Designing a minibinder against an ECF-subfamily RNA polymerase sigma-70 factor

The binder covers a mostly helical surface of the sigma factor, where hydrophobic side chains lie among lysines and arginines. The binder itself has 63 residues and two helices. All structures here are computed, as is every judgement that binding rises, falls or holds steady; nothing is measured.

Target: MPIQTVHNEAVLVAQLIKGDEKAFAGLFDAYHHQLTAYVHSIIQSKEMAIEIVQDVYVKVWVNRHELKEVHHFTPWLFILTRNYTLNCLKKMARDRKKAQQYEQFVFTSSDPVTAAELRPDYLSLIDRAVAQLPPQQQQVYLLSRVDGLKYAEIAEKMGISPTTVKKYMQIALKAIAGFVKSHAVVLLMLLNR

Starting design: DEDRDELIMALFDALEFAEFILEAYEEFSDGGDDDDDDEFEEFLARQFDRYLRAAINFIEELL

Folding the sequences together gives this model.
Amino acid sequence: MPIQTVHNEAVLVAQLIKGDEKAFAGLFDAYHHQLTAYVHSIIQSKEMAIEIVQDVYVKVWVNRHELKEVHHFTPWLFILTRNYTLNCLKKMARDRKKAQQYEQFVFTSSDPVTAAELRPDYLSLIDRAVAQLPPQQQQVYLLSRVDGLKYAEIAEKMGISPTTVKKYMQIALKAIAGFVKSHAVVLLMLLNR
Amino acid sequence: DEDRDELIMALFDALEFAEFILEAYEEFSDGGDDDDDDEFEEFLARQFDRYLRAAINFIEELL
Repeated sequence: MPIQTVHNEAVLVAQLIKGDEKAFAGLFDAYHHQLTAYVHSIIQSKEMAIEIVQDVYVKVWVNRHELKEVHHFTPWLFILTRNYTLNCLKKMARDRKKAQQYEQFVFTSSDPVTAAELRPDYLSLIDRAVAQLPPQQQQVYLLSRVDGLKYAEIAEKMGISPTTVKKYMQIALKAIAGFVKSHAVVLLMLLNR
Repeated sequence: DEDRDELIMALFDALEFAEFILEAYEEFSDGGDDDDDDEFEEFLARQFDRYLRAAINFIEELL
């Protein structure tokens, strides 16, 4: 679901960094409903979703000076919110586990990212998708993901500009997403037979 | 059957969020005017890989 951004978002963020409470309220009003609906789809408690979103906004306000390093506020805000939501789910599972002692999959089933992180890391569809990339795009992706190199380090190692590294990475990510999505669509067709 | 439907929902939720991250990455990479954005682009790439890997694991579980 596409996320709508507020008009003048960059201006509001700059004002928020300076401690402008009206800018903070404007950003809150712009995103509060979208964030709450998003969290509610995961948590299944509207009251908890409201609390999580409020906690996220408190964190944004308290750490507003660090926002000078955040150049894309909307995606950053949604990623922060999802990470907070996942941490809340993990805490709830631990509390239930202490009470029940038999629950091992409750959050795994309700949280697709957590479930994936608990599985062993196997050669998978990503490796097949990466193998289909042109050699330079493949090398950029692997140096970044497998070797953990920064874009500047990749640029130096490959003898290309950092701008070219970013472009190769963008193209690689798009190709990998398309490959995985195609397999997901084919799987759905097979399951509907 | 409820487990299968849950996995299908989780798969496409992970893909949808991975596509959201990719859109942010593309916007940032194409409209970026600042070398300091490299760390955010790298962060987005790591988040993308995380959700894409989750989607792949759900595909494998459904097979």

Mutations are always in the binder, and each design is compared with its parent, the best design so far.

Design 1 changes leucine 11 to glutamate, leucine 52 to phenylalanine and isoleucine 56 to phenylalanine. Leu11 rests on target Ala184, while Leu52 and Ile56 share target Ile126 and Val180. Does the variant gain or lose affinity?

Prediction: It loses a great deal, and no reliable pose emerges. A charge and bulky rings probably fit this hydrophobic surface poorly, though their effects cannot be separated.

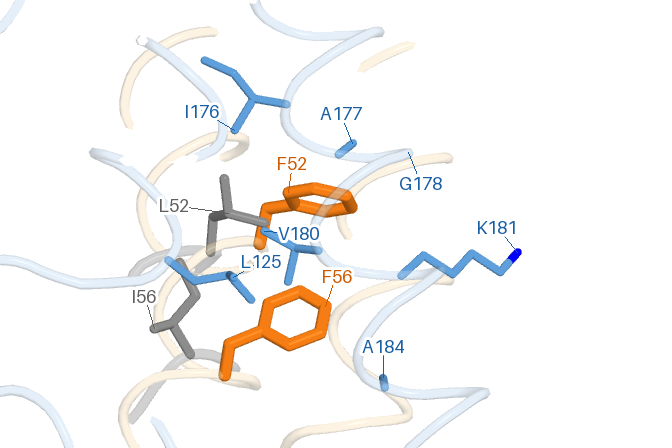
Leucine 52 and isoleucine 56 to phenylalanine, overlaid on the parent's pose near Ile176 and Val180, with old side chains gray, new ones orange and target residues blue. Here and below, any dashes link polar atoms that lie close in one sampled model; the description keeps to bonds found in a majority of the models.

Design 2 changes alanine 45 to glycine and leucine 62 to phenylalanine. Ala45 grazes target Tyr151, Met169 and Leu173; Leu62 lies against target Leu187 and Leu191. How would you characterise the outcome?

Prediction: Impaired binding, with no dependable pose. Glycine may loosen the second helix, or the ring may sit badly among the leucines.

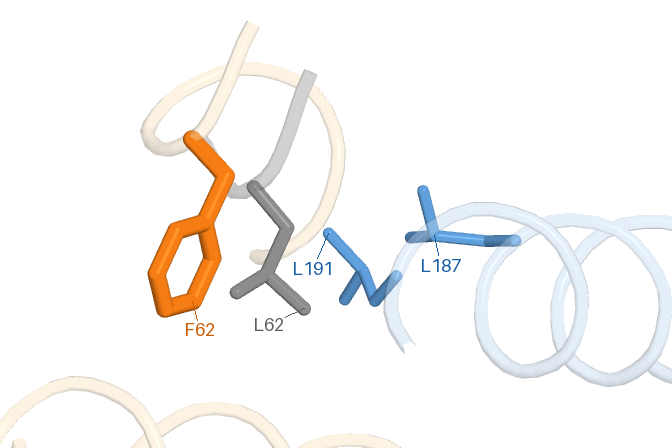
Leucine 62 to phenylalanine, overlaid on the parent's pose beside target Leu187 and Leu191.

Design 3 changes glutamate 60 to histidine and leucine 62 to valine. Glu60 brushes target Leu123, Ser124 and Leu125, and Leu62 meets target Leu187 and Leu191. What is the expected effect?

Prediction: Sharply diminished binding, and the complex cannot be modelled with confidence. Valine is shorter than leucine and less suited to a helix, but histidine may share the blame.

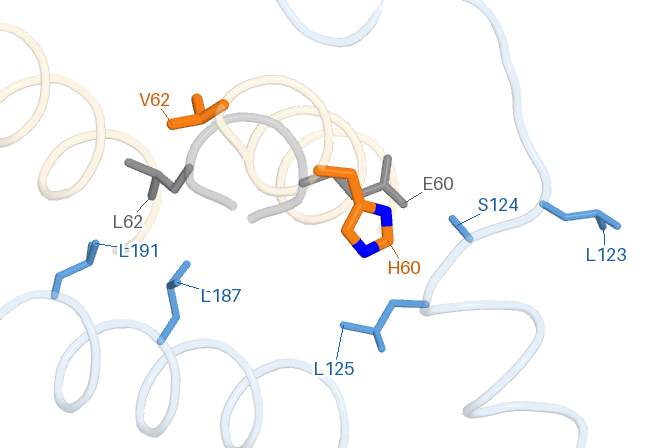
Glutamate 60 to histidine and leucine 62 to valine, overlaid on the parent's pose near target Leu123 and Leu187.

Design 4 changes leucine 15 to alanine and phenylalanine 58 to threonine. Leu15 lightly touches target Val180, Lys181 and Ala184; Phe58 contacts target Pro112. Is affinity gained or lost?

Prediction: Much is lost, and the pose is uncertain. Both mutations remove hydrophobic bulk that may support the binder's own fold.

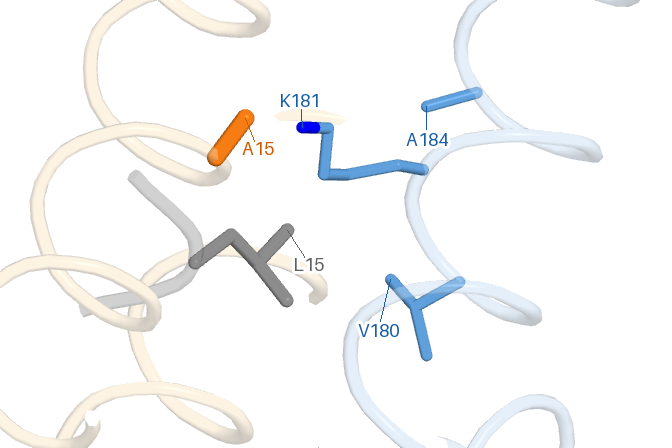
Leucine 15 to alanine, near target Val180, Lys181 and Ala184.

Design 5 changes isoleucine 59 to methionine and glutamate 60 to glutamine. Ile59 sits on target Ala184 and Leu187, while Glu60 skims target Leu123 to Leu125. How does binding fare?

Prediction: Greatly improved binding, making this the parent. In a shifted pose, Met59 keeps the old contacts and adds target Tyr122, Leu125 and His183. Gln60 lies against target Leu118, Tyr122 and Leu123 and hydrogen-bonds to the Arg119 backbone. A longer, flexible side chain and a neutral amide seem to engage this target loop together.

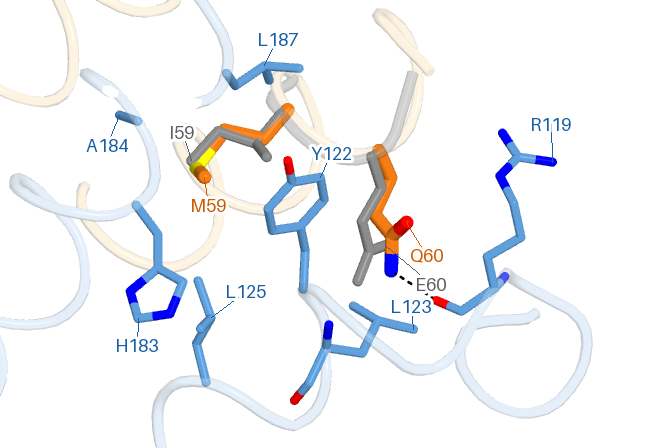
Isoleucine 59 to methionine and glutamate 60 to glutamine near target Arg119, Tyr122 and His183, with the old binder overlaid on the new pose.

Design 6 changes phenylalanine 20 to tyrosine and glutamate 61 to glycine. Phe20 contacts target Ile3 and Phe78; Glu61 has no lasting partner. What effect should we expect?

Prediction: Essentially none, so the parent stays. The pose moves, Tyr20 only grazes target Met1 and Ile3, and Gly61 stays free. The packing of Phe20 appears dispensable.

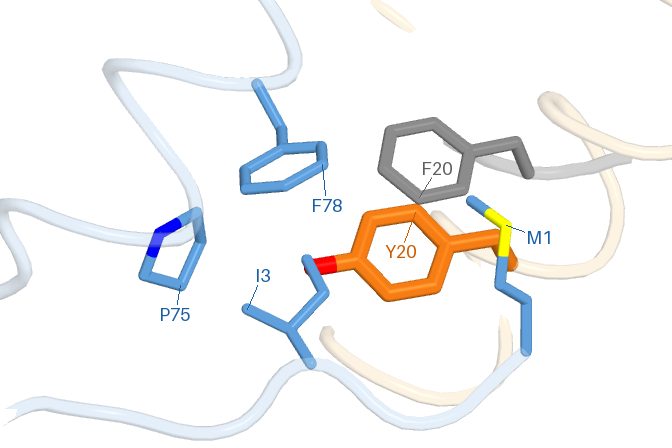
Phenylalanine 20 to tyrosine, near target Met1, Ile3 and Phe78.

Design 7 changes phenylalanine 40 to lysine and phenylalanine 58 to isoleucine. Phe40 rests on target His72 and Pro75, and Phe58 now has no steady target contact. Does affinity rise or fall?

Prediction: Neither, and the parent is kept. In a shifted pose, Lys40 leans on target His72 and hydrogen-bonds to it through its own backbone, while Ile58 stays clear of the target. Neither position seems to require a ring.

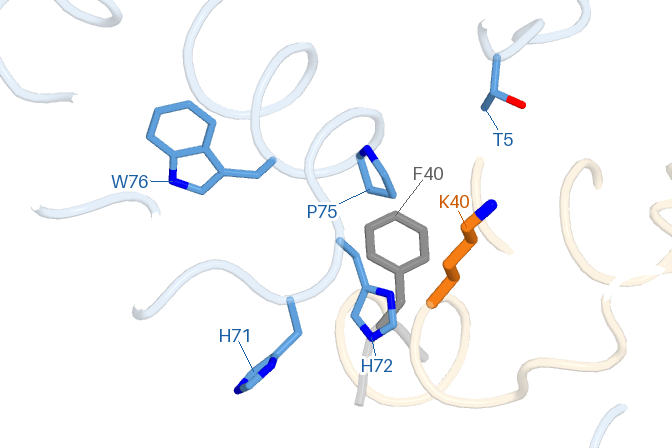
Phenylalanine 40 to lysine, near target His72 and Pro75.

Design 8 changes alanine 10 to proline, phenylalanine 28 to leucine and aspartate 30 to glutamate. Ala10 has no steady partner, Phe28 covers target His72 and Pro75, and Asp30 brushes target Gln170. What happens to binding?

Prediction: It is severely impaired. The pose shifts and none of the new residues holds a target contact. Proline probably disrupts the first helix, and losing the Phe28 ring may add to the cost.

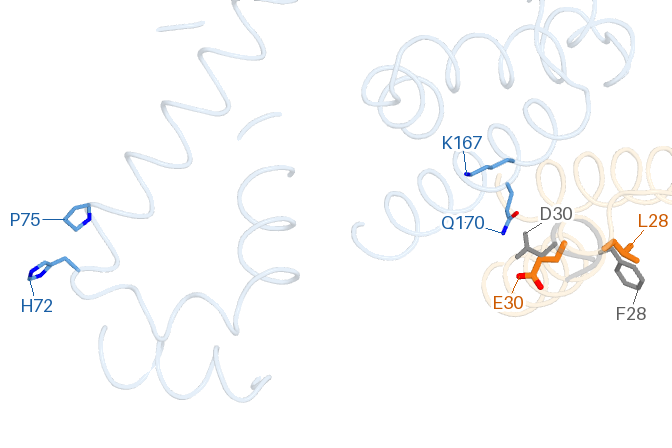
Phenylalanine 28 to leucine and aspartate 30 to glutamate, near target His72, Pro75 and Gln170.

Design 9 changes glutamate 42 to glutamine and alanine 45 to glutamate. Glu42 contacts target Lys150 and Tyr151, hydrogen-bonding to the latter's backbone; Ala45 grazes target Tyr151, Met169 and Leu173. What is the expected effect?

Prediction: Enhanced binding, and this becomes the parent. The pose adjusts and Gln42 merely brushes target Lys150, but Glu45 forms a salt bridge with target Arg145 and a hydrogen bond with Tyr151. The acid appears better placed at 45, although neither mutation is tested alone.

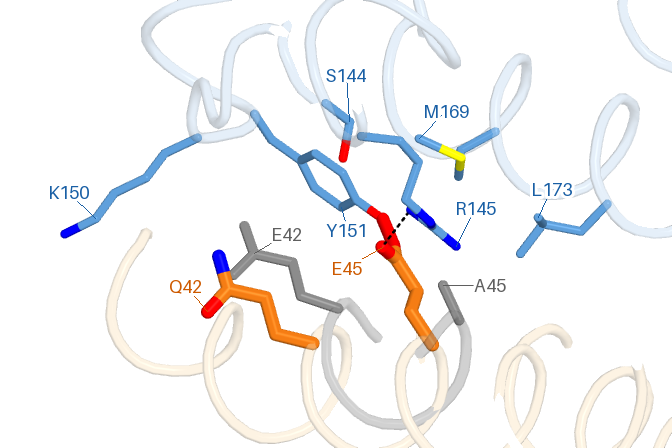
Glutamate 42 to glutamine and alanine 45 to glutamate, near target Arg145, Lys150 and Tyr151.

Design 10 changes phenylalanine 40 to methionine and methionine 59 to valine. Phe40 touches target His72, and Met59 spans target Tyr122, Leu125, His183, Ala184 and Leu187. Does the variant gain or lose affinity?

Prediction: It loses affinity. In the altered pose Met40 has no steady partner, Val59 retains only target Ala184 and Leu187, and binder Leu62 loses its packing. Since position 40 accepts lysine in design 7, the shorter reach at 59 is the likelier cause.

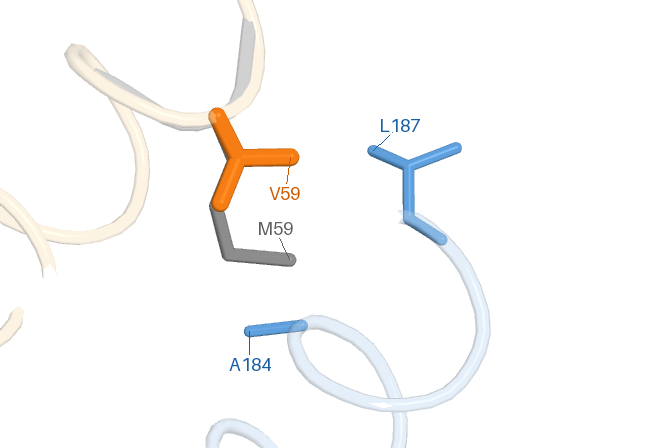
Methionine 59 to valine near target Ala184 and Leu187, with the old binder overlaid on the new pose.

Design 11 changes phenylalanine 43 to tryptophan and alanine 54 to tryptophan. Phe43 lies on target Trp76 and Ile79; Ala54 has no lasting partner. How would you characterise the outcome?

Prediction: Essentially unchanged binding, so neither mutation is kept. Trp43 has the same partners, and Trp54 reaches target Asn83, Leu86 and Asn87. There seems to be room here, but the added contacts bring no clear benefit.

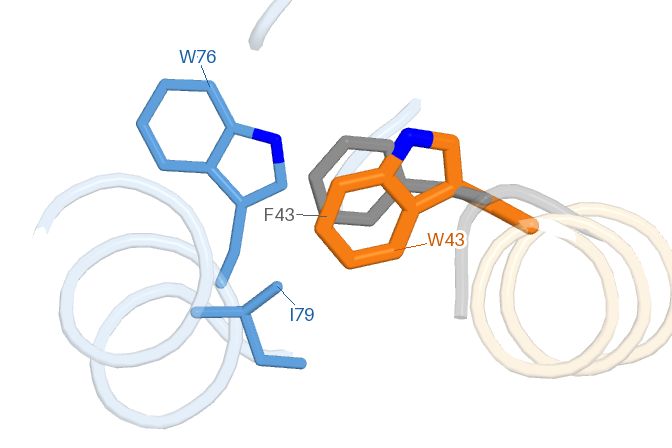
Phenylalanine 43 to tryptophan, beside target Trp76 and Ile79.

Design 12 changes leucine 22 to tyrosine and leucine 44 to tyrosine. Leu22 nestles against target Leu173 and Lys174, and Leu44 skims target Ile79. What should this do to binding?

Prediction: Diminish it greatly. Tyr22 keeps target Lys174 but loses Leu173, while Tyr44 meets target Pro75 and Ile79. The larger rings may push the binder out of position, consistent with the shifted pose.

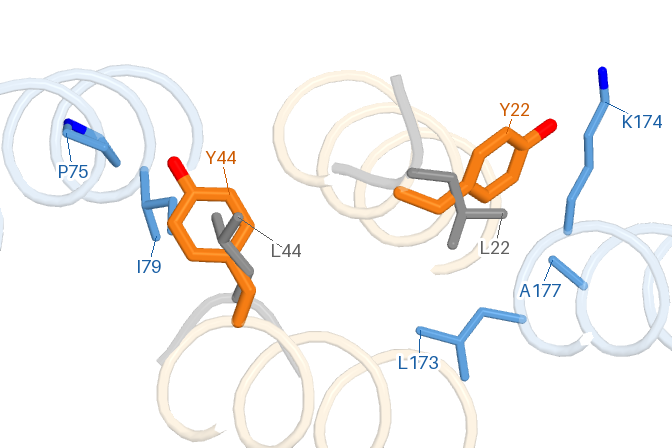
Leucines 22 and 44 to tyrosine, near target Pro75, Ile79, Leu173 and Lys174.

Design 13 changes arginine 46 to glutamate, aspartate 49 to leucine and leucine 63 to alanine. Arg46 has no steady partner, Asp49 forms a salt bridge with target Arg145, and Leu63 touches target Leu187 in this parent. Is affinity gained or lost?

Prediction: It is gained, and all three mutations carry forward. Glu46 grazes target Arg145, Leu49 packs against Arg145 and Tyr141, and Ala63 settles on target Arg119 and Tyr122. With binder Glu45 available to pair with the arginine, position 49 may be better spent on hydrophobic packing, though the credit cannot be divided.

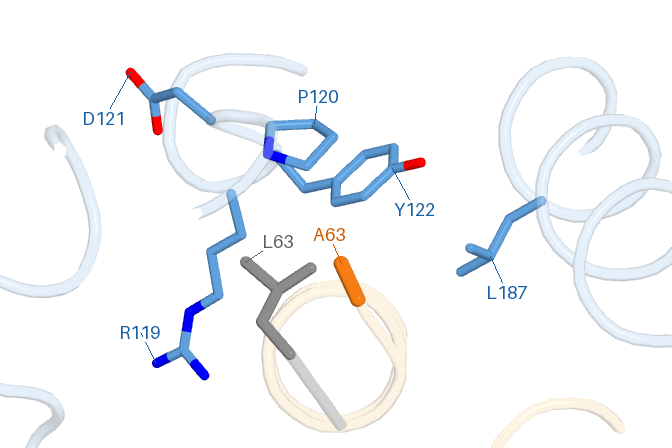
Leucine 63 to alanine, near target Arg119, Tyr122 and Leu187.

Design 14 changes phenylalanine 12 to tyrosine, arginine 50 to glutamate and leucine 62 to lysine. Phe12 rests on target Leu188, Arg50 brushes target Asn83, and Leu62 contacts target Leu191. How does binding fare?

Prediction: It is badly impaired, with no trustworthy pose. A hydroxyl and a charge beside the target's leucines are plausible causes, and the charge reversal at 50 may contribute.

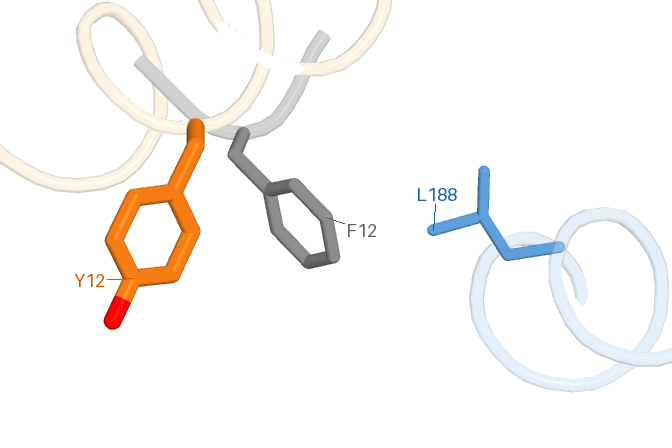
Phenylalanine 12 to tyrosine, overlaid on the parent's pose beside target Leu188.

Design 15 changes phenylalanine 17 to glycine and leucine 49 to phenylalanine. Phe17 contacts target Ile79 and Arg82; Leu49 contacts target Tyr141 and Arg145. What is the expected effect?

Prediction: No appreciable change, and the parent stands. Gly17 touches nothing steadily, while Phe49 adds target Ile126, Leu173 and Ile176. A gain at 49 may offset a loss at 17, or both may matter little.

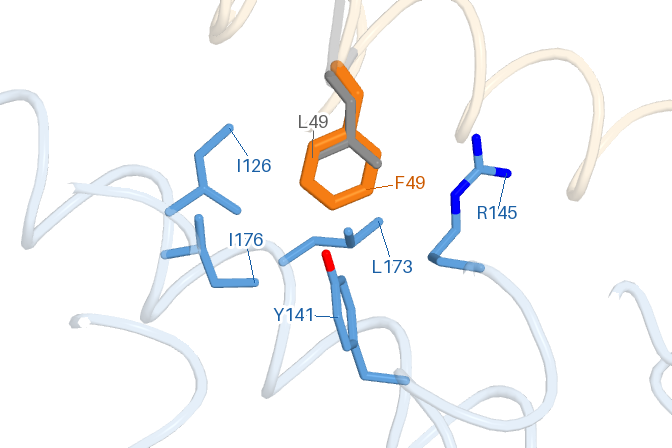
Leucine 49 to phenylalanine, among target Ile126, Tyr141, Arg145, Leu173 and Ile176.

Design 16 changes aspartate 3 to glutamate and aspartate 37 to glutamate. Asp3 lies against target Lys97, and Asp37 hydrogen-bonds to target His72. Does affinity rise or fall?

Prediction: Neither; it is conserved. Both glutamates keep those contacts, and Glu37 also leans on target His72. These sites appear to accept either length of acid.

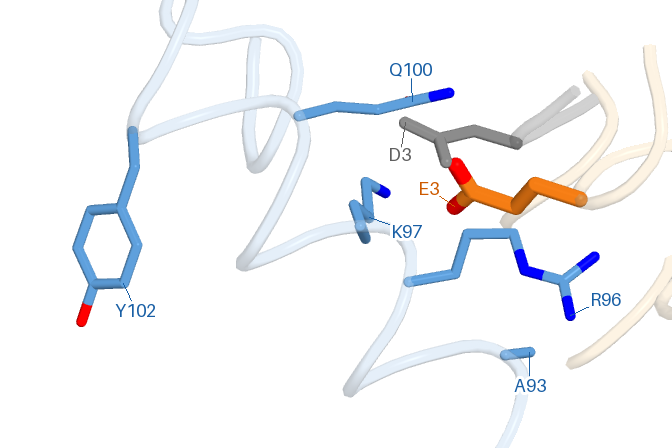
Aspartate 3 to glutamate, near target Arg96 and Lys97.

The best overall is design 13, predicted to bind far better than the start, with a confidently modelled interface. It carries Gln42, Glu45, Glu46, Leu49, Met59, Gln60 and Ala63.

Final design: DEDRDELIMALFDALEFAEFILEAYEEFSDGGDDDDDDEFEQFLEEQFLRYLRAAINFMQELA

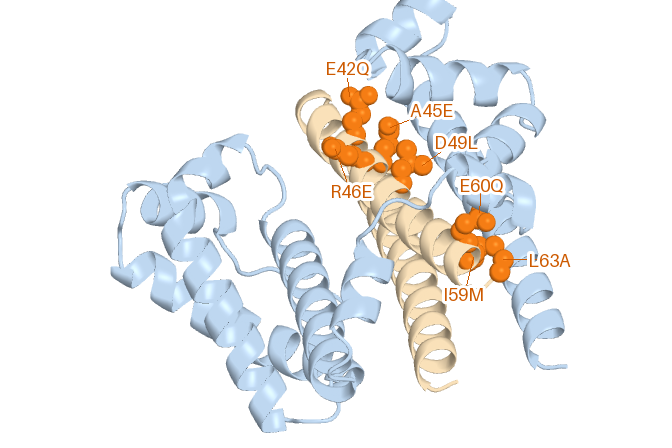
The final complex, with the target pale blue, the binder pale orange and side chains that differ from the start as orange spheres.

The predictions favor a hydrophobic stripe along the binder's second helix: Leu52 and Ile56 against target Ile126 and Val180, a long methionine at 59 reaching target Tyr122 and His183, and Leu62 on target Leu191. On the first helix, they favor keeping Leu11 and Phe12 against target Leu188, and Leu22 against target Leu173.

Around that core, they favor glutamine at 60 for hydrogen bonds to the target loop's backbone, glutamate at 45 for target Arg145 and Tyr151, and a hydrophobic residue at 49. Binder positions 3, 20, 37, 43, 54 and 61 look tolerant.

They disfavor charges or polar groups against the hydrophobic surface, rings at 22, 44, 52 and 56, less bulk at 15, a short side chain at 59, replacing Leu62, and proline within the first helix. Because every design combines mutations, each preference is an inference rather than an isolated effect.